# Side-chain swaps in a nanobody against an Actinomycetes cupin domain-containing protein

The target was a cupin domain-containing protein from Actinomycetes: MGDLFEESVNGSPAVNRFVDTIGFSFGVDARKSRLTPKSFDHLEVFLGVLEPYGSTGVEPYSHGDSEELLLVIDGEVEATVGDQTFHLSALDSLPYSSSKAHRVAESAGEQATVLWAIAPPSY

The starting nanobody, numbered sequentially like the target, was: QVQLQESGGGLVQAGGSLRLSCAASGSPISDFWVTWYRQAPGKQREWVATMFGNGYETYASSVEGRFTLSRDNAKNTVYLQMNSLKPEDTAVYYCNLRVLLRSYWGQGTQVTVSS

Here is the predicted structure of the unmutated complex.
């Protein structure tokens, strides 16, 4: 199958270069990139870029039953988990269950960069 | 030191075209993610389009198919070709250069589209 040729040719670890991290559009004015291979069974990590007031979507969502961590790398976001709202700035983090409805939105009018770590994978 | 200058704004009638330029100095423009934003009076800043370091381009849905990014490495410049302009495109357009966690902004260039 083509999947074998889409992974590392040598099977060795390879660096994800930030400048080559394209990702795909999701939500509203946001992109995310998978940093971990789809073949990982225990961990998935995404890098997210939210444009000014961009978000994971208009409505909160849930997925699987996993432990999830939101980490802000740069910028400011508002996170909603269940019925609670939290403000996060650079290097703040918020752990939650992926089964709870959650939403993340950029909140200061500047691009924000975030990371989601999810164990086990639920995407 | 990294600096940038935007140019190419102006007054144009609906259906017309403009080409905006984002010229960088101090570092190769291909080292940056280059993003265009726009802001109309009384409105929030809006993402328009991004060119990634490897040349991949992505566009906001409101401009997809009408706006096109390009890059001239010899002139250290990214262009935004804006076609089929609408009055809703009226705004100050800003270029942003990003490398890792650092951003550099221009002063903006005014685009006015009359009906």
């Amino acid at each position: 199958m083509g999947d074998l040729f889409e992974e590392s040719v040598n099977g060795s670890p390879a660096v994800n270069r930030f400048v080559d991290t394209i990702g795909f559009s999701f939500g509203v004015d946001a992109r995310k990139s998978r940093l971990t291979p789809k073949s990982f069974d225990h961990l998935e990590v995404f890098l997210g870029v939210l444009e000014p007031y961009g978000s994971t979507g208009v409505e909160p969502y849930s997925h699987g039953d996993s432990e999830e961590l939101l980490l802000v790398i740069d910028g400011e976001v508002e996170a909603t988990v269940g019925d609670q709202t939290f403000h996060l700035s650079a290097l703040d983090s918020l752990p939650y269950s992926s089964s709870k409805a959650h939403r993340v939105a950029e909140s200061a009018g500047e691009q924000a960069t975030v990371l989601w770590a999810i164990a086990p994978p639920s995407y | 030191q990294v600096q940038l200058q935007e140019s190419g704004g102006g007054l144009v009638q609906a259906g017309g075209s403009l080409r905006l330029s984002c010229a960088a100095s101090g570092s190769p423009i291909s080292d940056f993610w280059v993003t265009w934003y726009r802001q109309a009076p009384g409105k929030q800043r809006e993402w328009v389009a991004t060119m990634f370091g490897n040349g991949y381009e992505t566009y906001a849905s409101s401009v997809e198919g009408r706006f096109t990014l390009s890059r001239d490495n010899a002139k250290n410049t990214v262009y935004l070709q804006m076609n089929s302009l609408k009055p809703e495109d009226t705004a100050v357009y800003y270029c942003n250069l990003r490398v890792l966690l650092r951003s550099y902004w221009g002063q903006g260039t005014q685009v006015t589209v009359s009906s």

All structures and effects on binding described here were computed from models of the complex, and none was measured.

## F52→Y

With F52→Y, the binder was predicted to hold the target less firmly. In CDR2, F52 had rested against target R31, and tyrosine kept that contact while adding a hydrogen bond to the same arginine. The contacts therefore did not explain the loss. The starting sequence remained the working design.

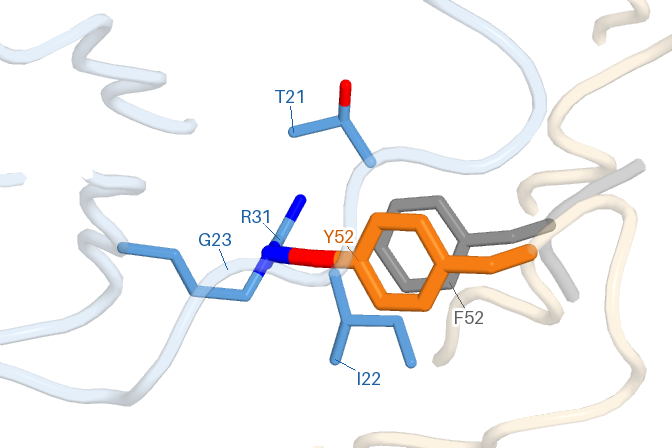
F52→Y beside target T21, I22, G23 and R31, with the old side chain in gray, the new one in orange and target residues in blue. Throughout, dashed lines are the polar contacts of just the one model drawn; the text counts only contacts that most of the models share.

## L101→Y

The L101→Y swap reduced predicted affinity for the target. This CDR3 leucine had lain against target I73 and D74, whereas the tyrosine could not be placed reliably. A rigid ring may have fitted that surface less well than a compact aliphatic chain.

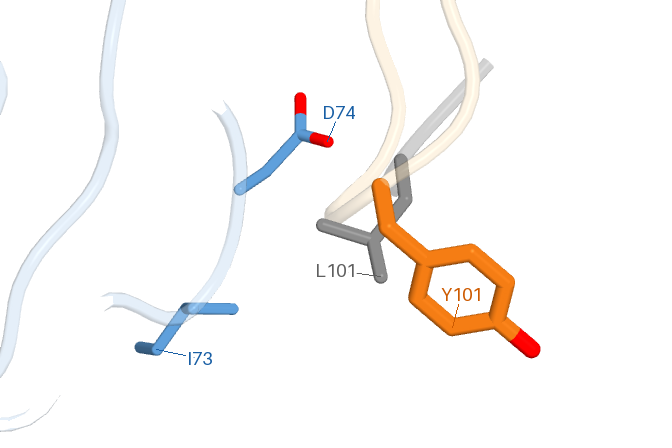
L101→Y beside target I73 and D74.

## N54→K

When N54→K was made, the binder was predicted to bind far worse. N54, in CDR2, had touched target I22, and the mutant had no dependable modelled arrangement. A long, positively charged chain was perhaps a poor substitute for a small neutral amide beside that hydrophobic residue.

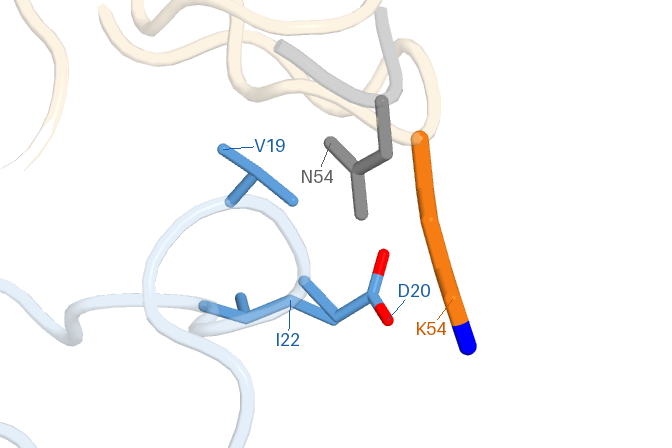
N54→K near target V19, D20 and I22.

## F52→E + G53→L + L101→M

Predicted binding dropped with F52→E + G53→L + L101→M. Beforehand, binder F52 had met target R31, binder G53 had grazed target V19, and binder L101 had met target I73 and D74. None of the replacements was positioned with confidence. Although glutamate can pair with arginine, there was no evidence that it did, and the loss could not be assigned to any one swap.

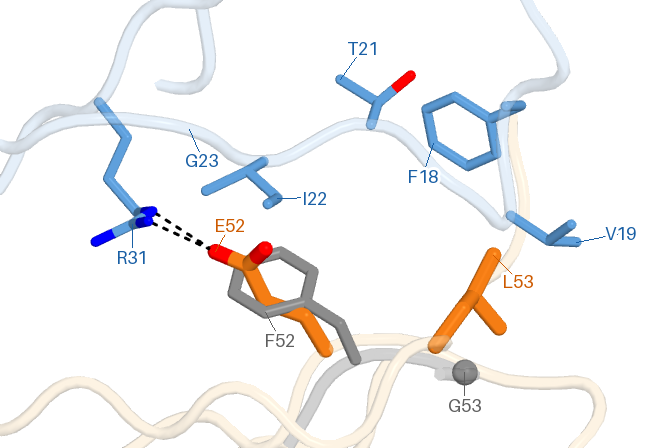
F52→E + G53→L among target F18, V19, I22 and R31.

## L101→R

L101→R was expected to weaken the complex greatly. The leucine's packing against target I73 and D74 gave way to an uncertain placement. A nearby aspartate was thus not enough to make a positive charge useful here, which suggested that close nonpolar fit mattered more at binder position 101.

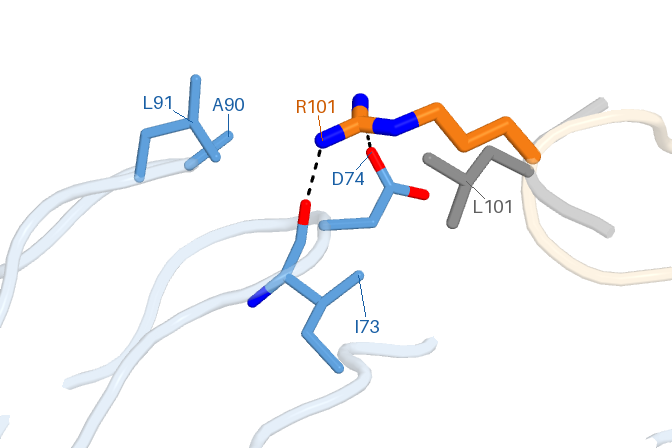
L101→R near target I73, D74, A90 and L91.

## Y56→P

In the case of Y56→P, modelled binding suffered badly. The CDR2 tyrosine had leaned on target I22, but no trustworthy geometry emerged for the mutant. Proline restricts the backbone and lacks an amide hydrogen, so it may have distorted this stretch of CDR2.

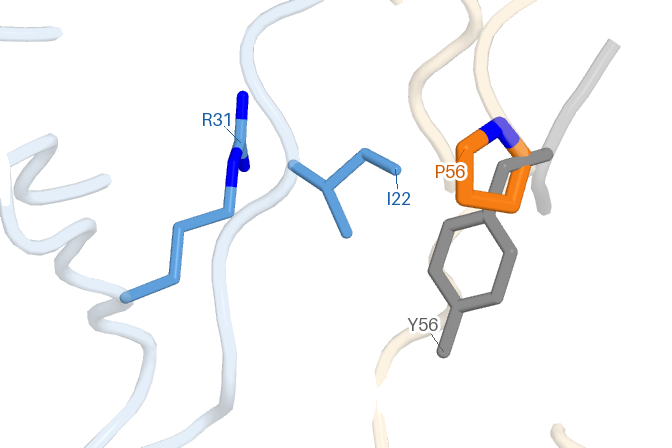
Y56→P beside target I22 and R31.

## R98→L

With R98→L, the binder's predicted hold on the target was much weaker. From CDR3, R98 had hydrogen-bonded to target Q111 and T113 while lying against Q111. The leucine's position was unresolved, but its shorter hydrocarbon side chain cannot form such bonds, a plausible reason for the loss.

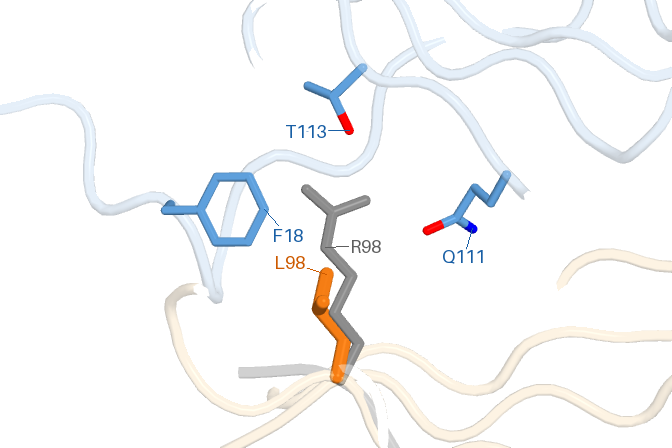
R98→L, with the mutant laid onto the earlier design's pose, near target F18, Q111 and T113.

## L101→F

The L101→F swap lowered computed affinity. Phenylalanine kept the contact with target I73 but lost that with D74. Elsewhere, binder R98 gained a salt bridge to target D74, and binder L100 reached target I73 and T113. These gains did not translate into a better design, possibly because the ring fitted its own site less well than leucine had.

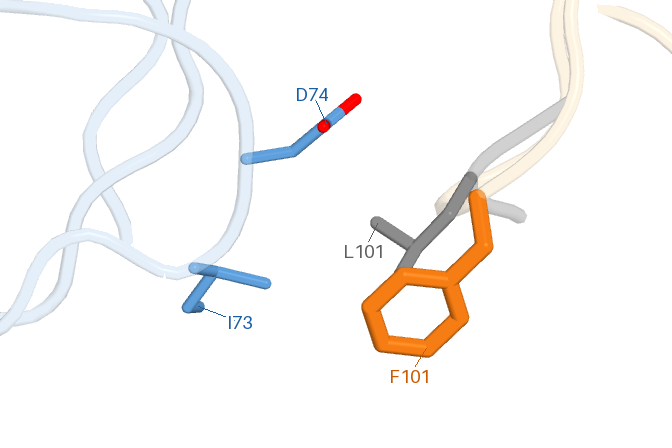
L101→F beside target I73 and D74.

## F52→Y + G53→I + V99→Y

When F52→Y + G53→I + V99→Y was introduced, the binder was predicted to bind better, and this mutant became the working design. The ring at binder position 52 moved from target R31 to I22. Binder I53 settled against target V19, which glycine had only brushed, and Y99 in CDR3 joined it there, although valine had made no consistent contact. Binder W33 lost its contact with target V49, and binder R98 its hydrogen bond to target T113.

Fuller burial of the hydrophobic target V19 was a plausible source of the gain. Since F52→Y alone had been unfavorable, the benefit apparently required one or both of its companions, but their shares were not separated.

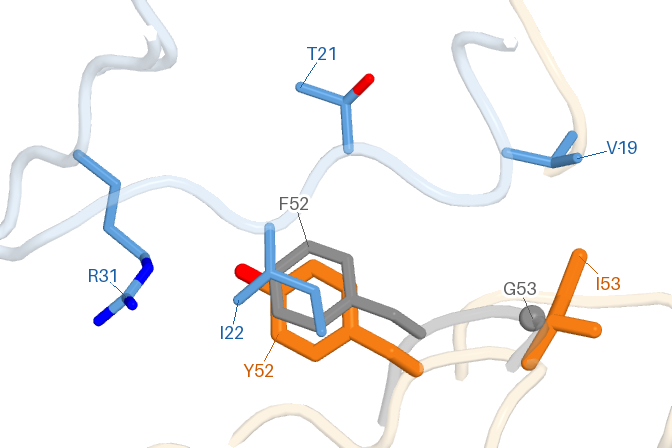
F52→Y + G53→I beside target V19, T21, I22 and R31.

## Y99→M

Given Y99→M, predicted binding fell sharply from that of the new working design. Binder Y99 had covered target V19, and methionine found no well-defined position. Because methionine is also hydrophobic, the result suggested that something more specific to tyrosine, perhaps its broad, rigid ring, was needed in this background.

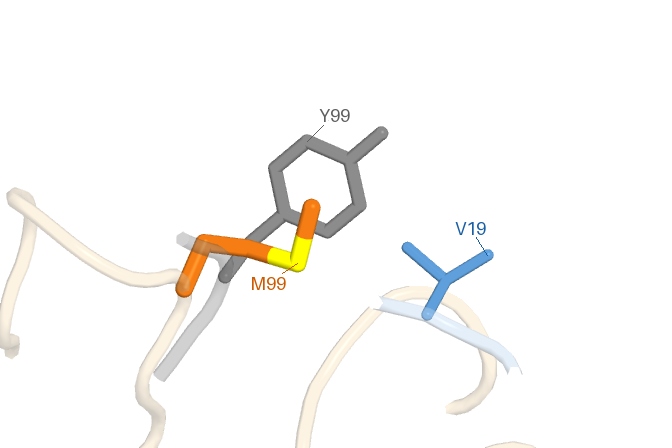
Y99→M beside target V19.

## L101→T

L101→T was expected to weaken the complex. In the working design, binder L101 rested on target D74, which the shorter threonine scarcely reached. Together with the earlier mutants, this implied that the position suited leucine's size and shape better than either bulkier or smaller side chains.

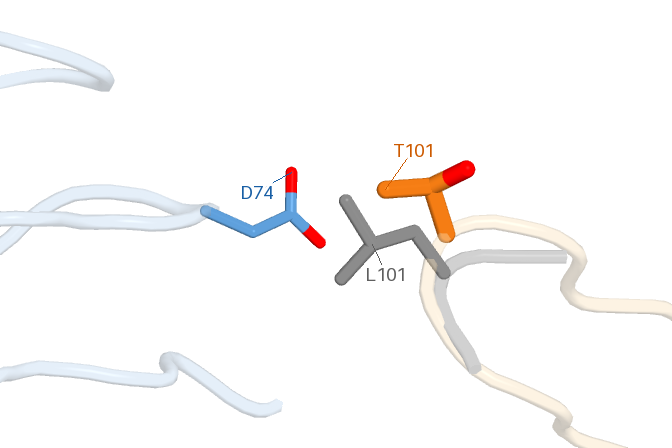
L101→T beside target D74.

## W33→T + Y56→L + L101→N

As for W33→T + Y56→L + L101→N, computed binding suffered severely. The swaps altered all three CDRs, at residues that had contacted target F18, I22 and D74, respectively, and the new side chains could not be located reliably. Removing the large tryptophan from target F18 may have been costly, but no mutant tested that swap alone.

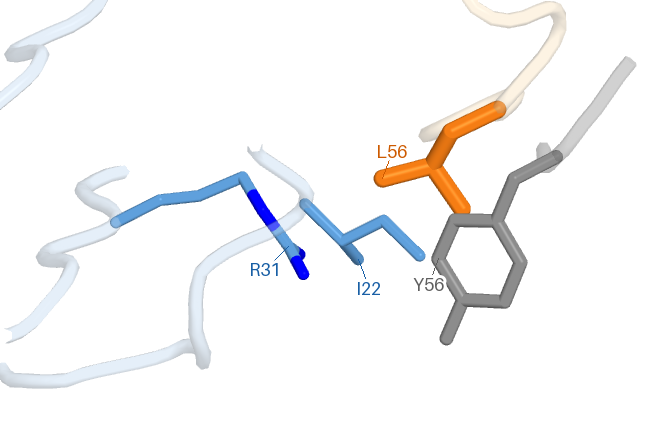
Y56→L beside target I22 and R31.

## T58→L

With T58→L, the modelled binder held the target less firmly. T58, in CDR2, had sat against target R31, whereas leucine only skimmed target S25. The binder's framework residue Y37 also stopped packing against target E51. The small polar threonine seemed the better neighbor for the charged arginine.

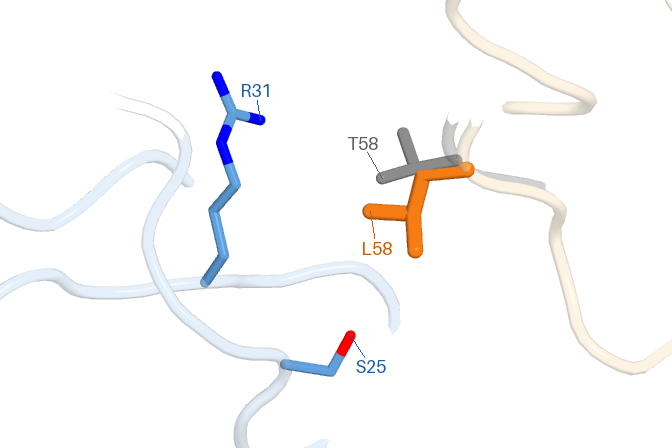
T58→L near target S25 and R31.

## I53→L

The I53→L swap greatly reduced predicted affinity. Isoleucine had fitted against target V19, but its isomer yielded no convincing pose. The two differ in where the chain branches, so shape, or the effect of β-branching on the CDR2 backbone, probably mattered beyond hydrophobicity alone.

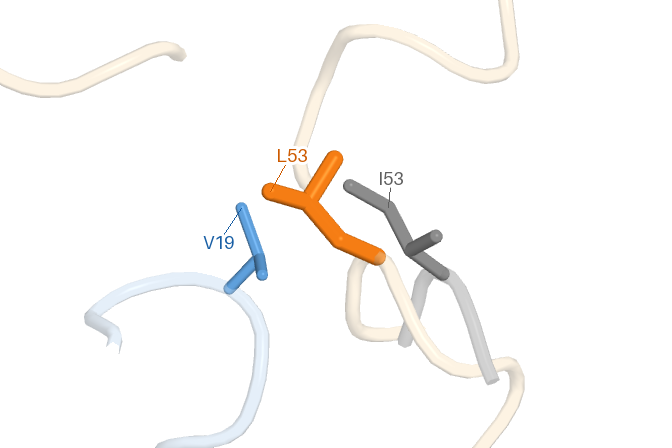
I53→L beside target V19.

## T50→D

Once T50→D was made, the binder was expected to bind much worse. This CDR2 threonine had been in marginal contact with target E51, and the aspartate's placement was uncertain. Repulsion between neighboring carboxylates was a reasonable, though unconfirmed, explanation.

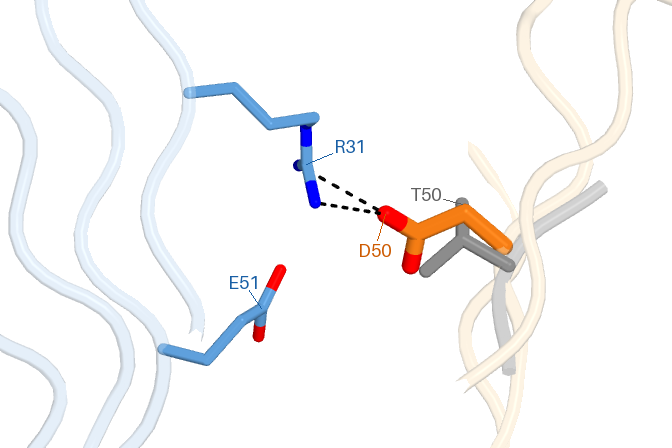
T50→D near target R31 and E51.

## Y56→R + L100→M + L101→Y

Modelled binding dropped steeply with Y56→R + L100→M + L101→Y. The original residues had met target I22, F18 and D74, respectively, and no reliable contacts could be assigned to their replacements. L101→Y had already been unfavorable in the starting design, and an arginine near target R31 may have added repulsion, but the individual effects remained unknown.

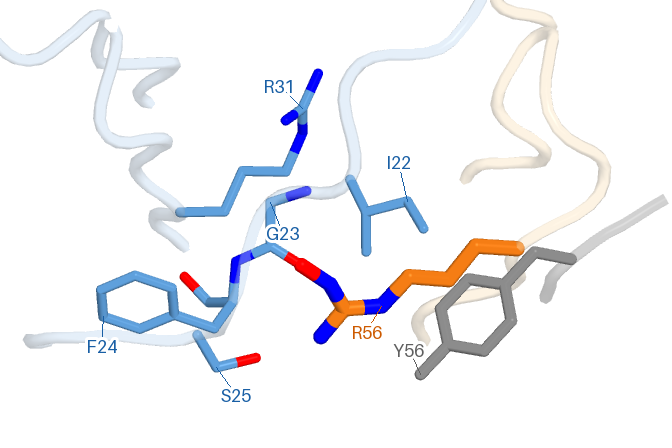
Y56→R near target I22, F24, S25 and R31.

## S103→K

S103→K was expected to strengthen the complex, and it was carried into the working design. The CDR3 serine had had no regular partner on the target. Lysine formed a salt bridge with target D74 and a hydrogen bond to the backbone of target Q111, while binder R98 recovered its bond to target T113. The long chain apparently delivered a positive charge where the target could accept it, which arginine at binder position 101 had seemingly not done.

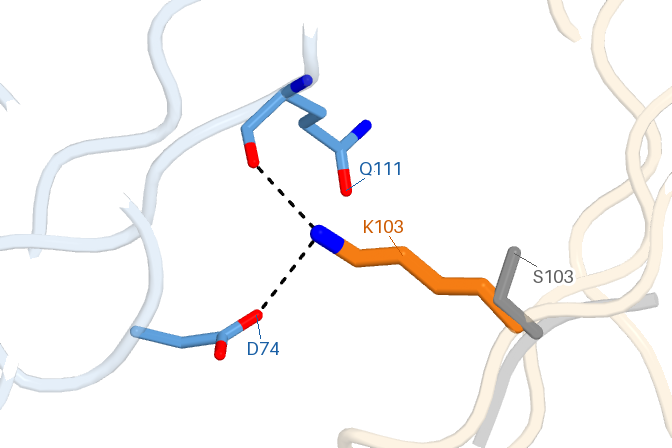
S103→K beside target D74 and Q111.

## Y56→D

In the case of Y56→D, predicted binding improved, and this swap also joined the working design. Aspartate touched target I22 as tyrosine had, and binder W33 gained a contact with target T21. A ring was therefore dispensable here, consistent with a backbone explanation for the proline mutant. The negative charge may have complemented nearby target R31, although no salt bridge was seen.

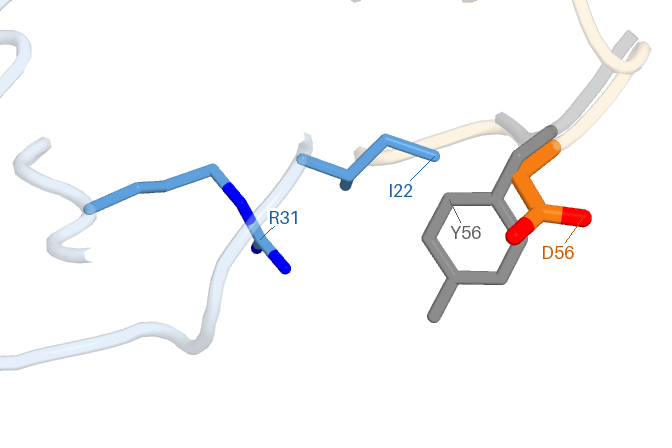
Y56→D beside target I22 and R31.

## I53→V + L100→F + K103→I

With I53→V + L100→F + K103→I, the binder was predicted to hold the target far less firmly. Binder V53 still met target V19, and binder F100 kept target F18 while adding I73. Binder I103, however, made no lasting contact, forfeiting the lysine's bonds to target D74 and Q111.

Elsewhere, binder W33 lost target T21 and a hydrogen bond to the backbone of target V19, and binder Y37 no longer lay against target E51. Binder W33 regained target V49, and binder Y52 touched and hydrogen-bonded to target R31, yet these gains did not compensate. Losing the lysine probably contributed, though the swaps were not tested separately.

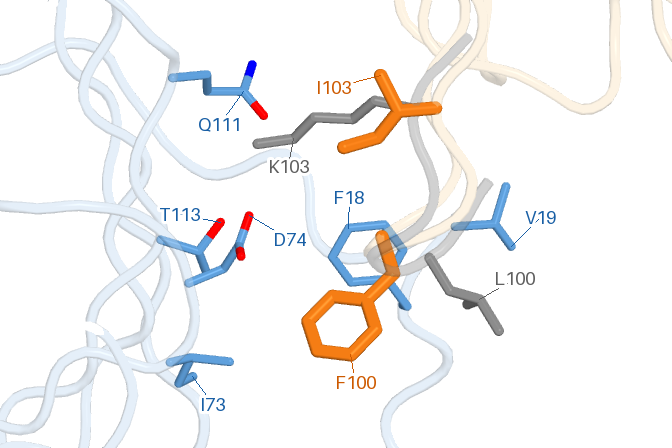
L100→F + K103→I among target F18, I73, D74 and Q111.

## The design with F52→Y + G53→I + Y56→D + V99→Y + S103→K

The best design overall was the working design obtained with Y56→D. Its interface was modelled with confidence, and it was predicted to bind far better than the starting nanobody.

Its sequence was: QVQLQESGGGLVQAGGSLRLSCAASGSPISDFWVTWYRQAPGKQREWVATMYINGDETYASSVEGRFTLSRDNAKNTVYLQMNSLKPEDTAVYYCNLRYLLRKYWGQGTQVTVSS

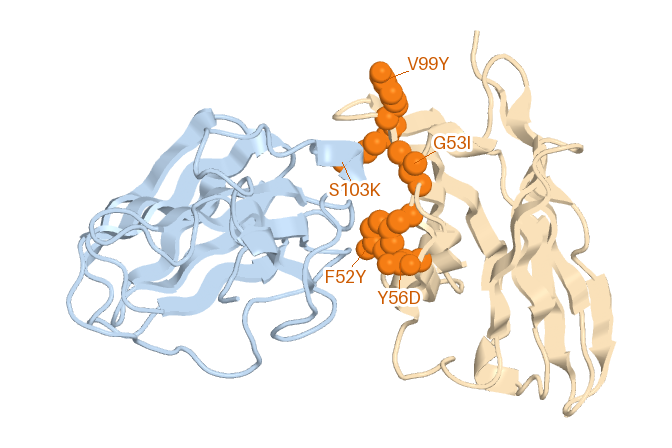
The whole final complex, with the target in pale blue, the binder in pale orange and side chains that differ from the start as orange spheres.

The predictions favored closely fitted nonpolar cover for target F18, V19 and I22. Binder W33 and L100 lay on F18, binder I53 on V19, and binder Y52 and D56 on I22. Position 53 preferred isoleucine to leucine, and position 56 preferred aspartate to tyrosine. Position 99 preferred tyrosine to methionine, although Y99 was not among the final design's main contacts. Binder L101, against target I73, fared better than every single swap tried there.

Around target D74, Q111 and T113, the models favored long, positively charged hydrogen-bond donors, supplied by binder R98 and K103. The framework also carried part of the interface, though it was never varied: Y37 met target E51 and P52, Q44 met target Y53, R45 met target P52 and formed a salt bridge with E110, and W47 met target D29 and E51.

On the binder, the predictions argued against aspartate at 50, lysine at 54, proline at 56, leucine at 53, 58 or 98, methionine at 99, and tyrosine, phenylalanine, arginine or threonine at 101. They favored preserving the shapes of the hydrophobic side chains and adding positive charge at 103, where it could reach a partner on the target.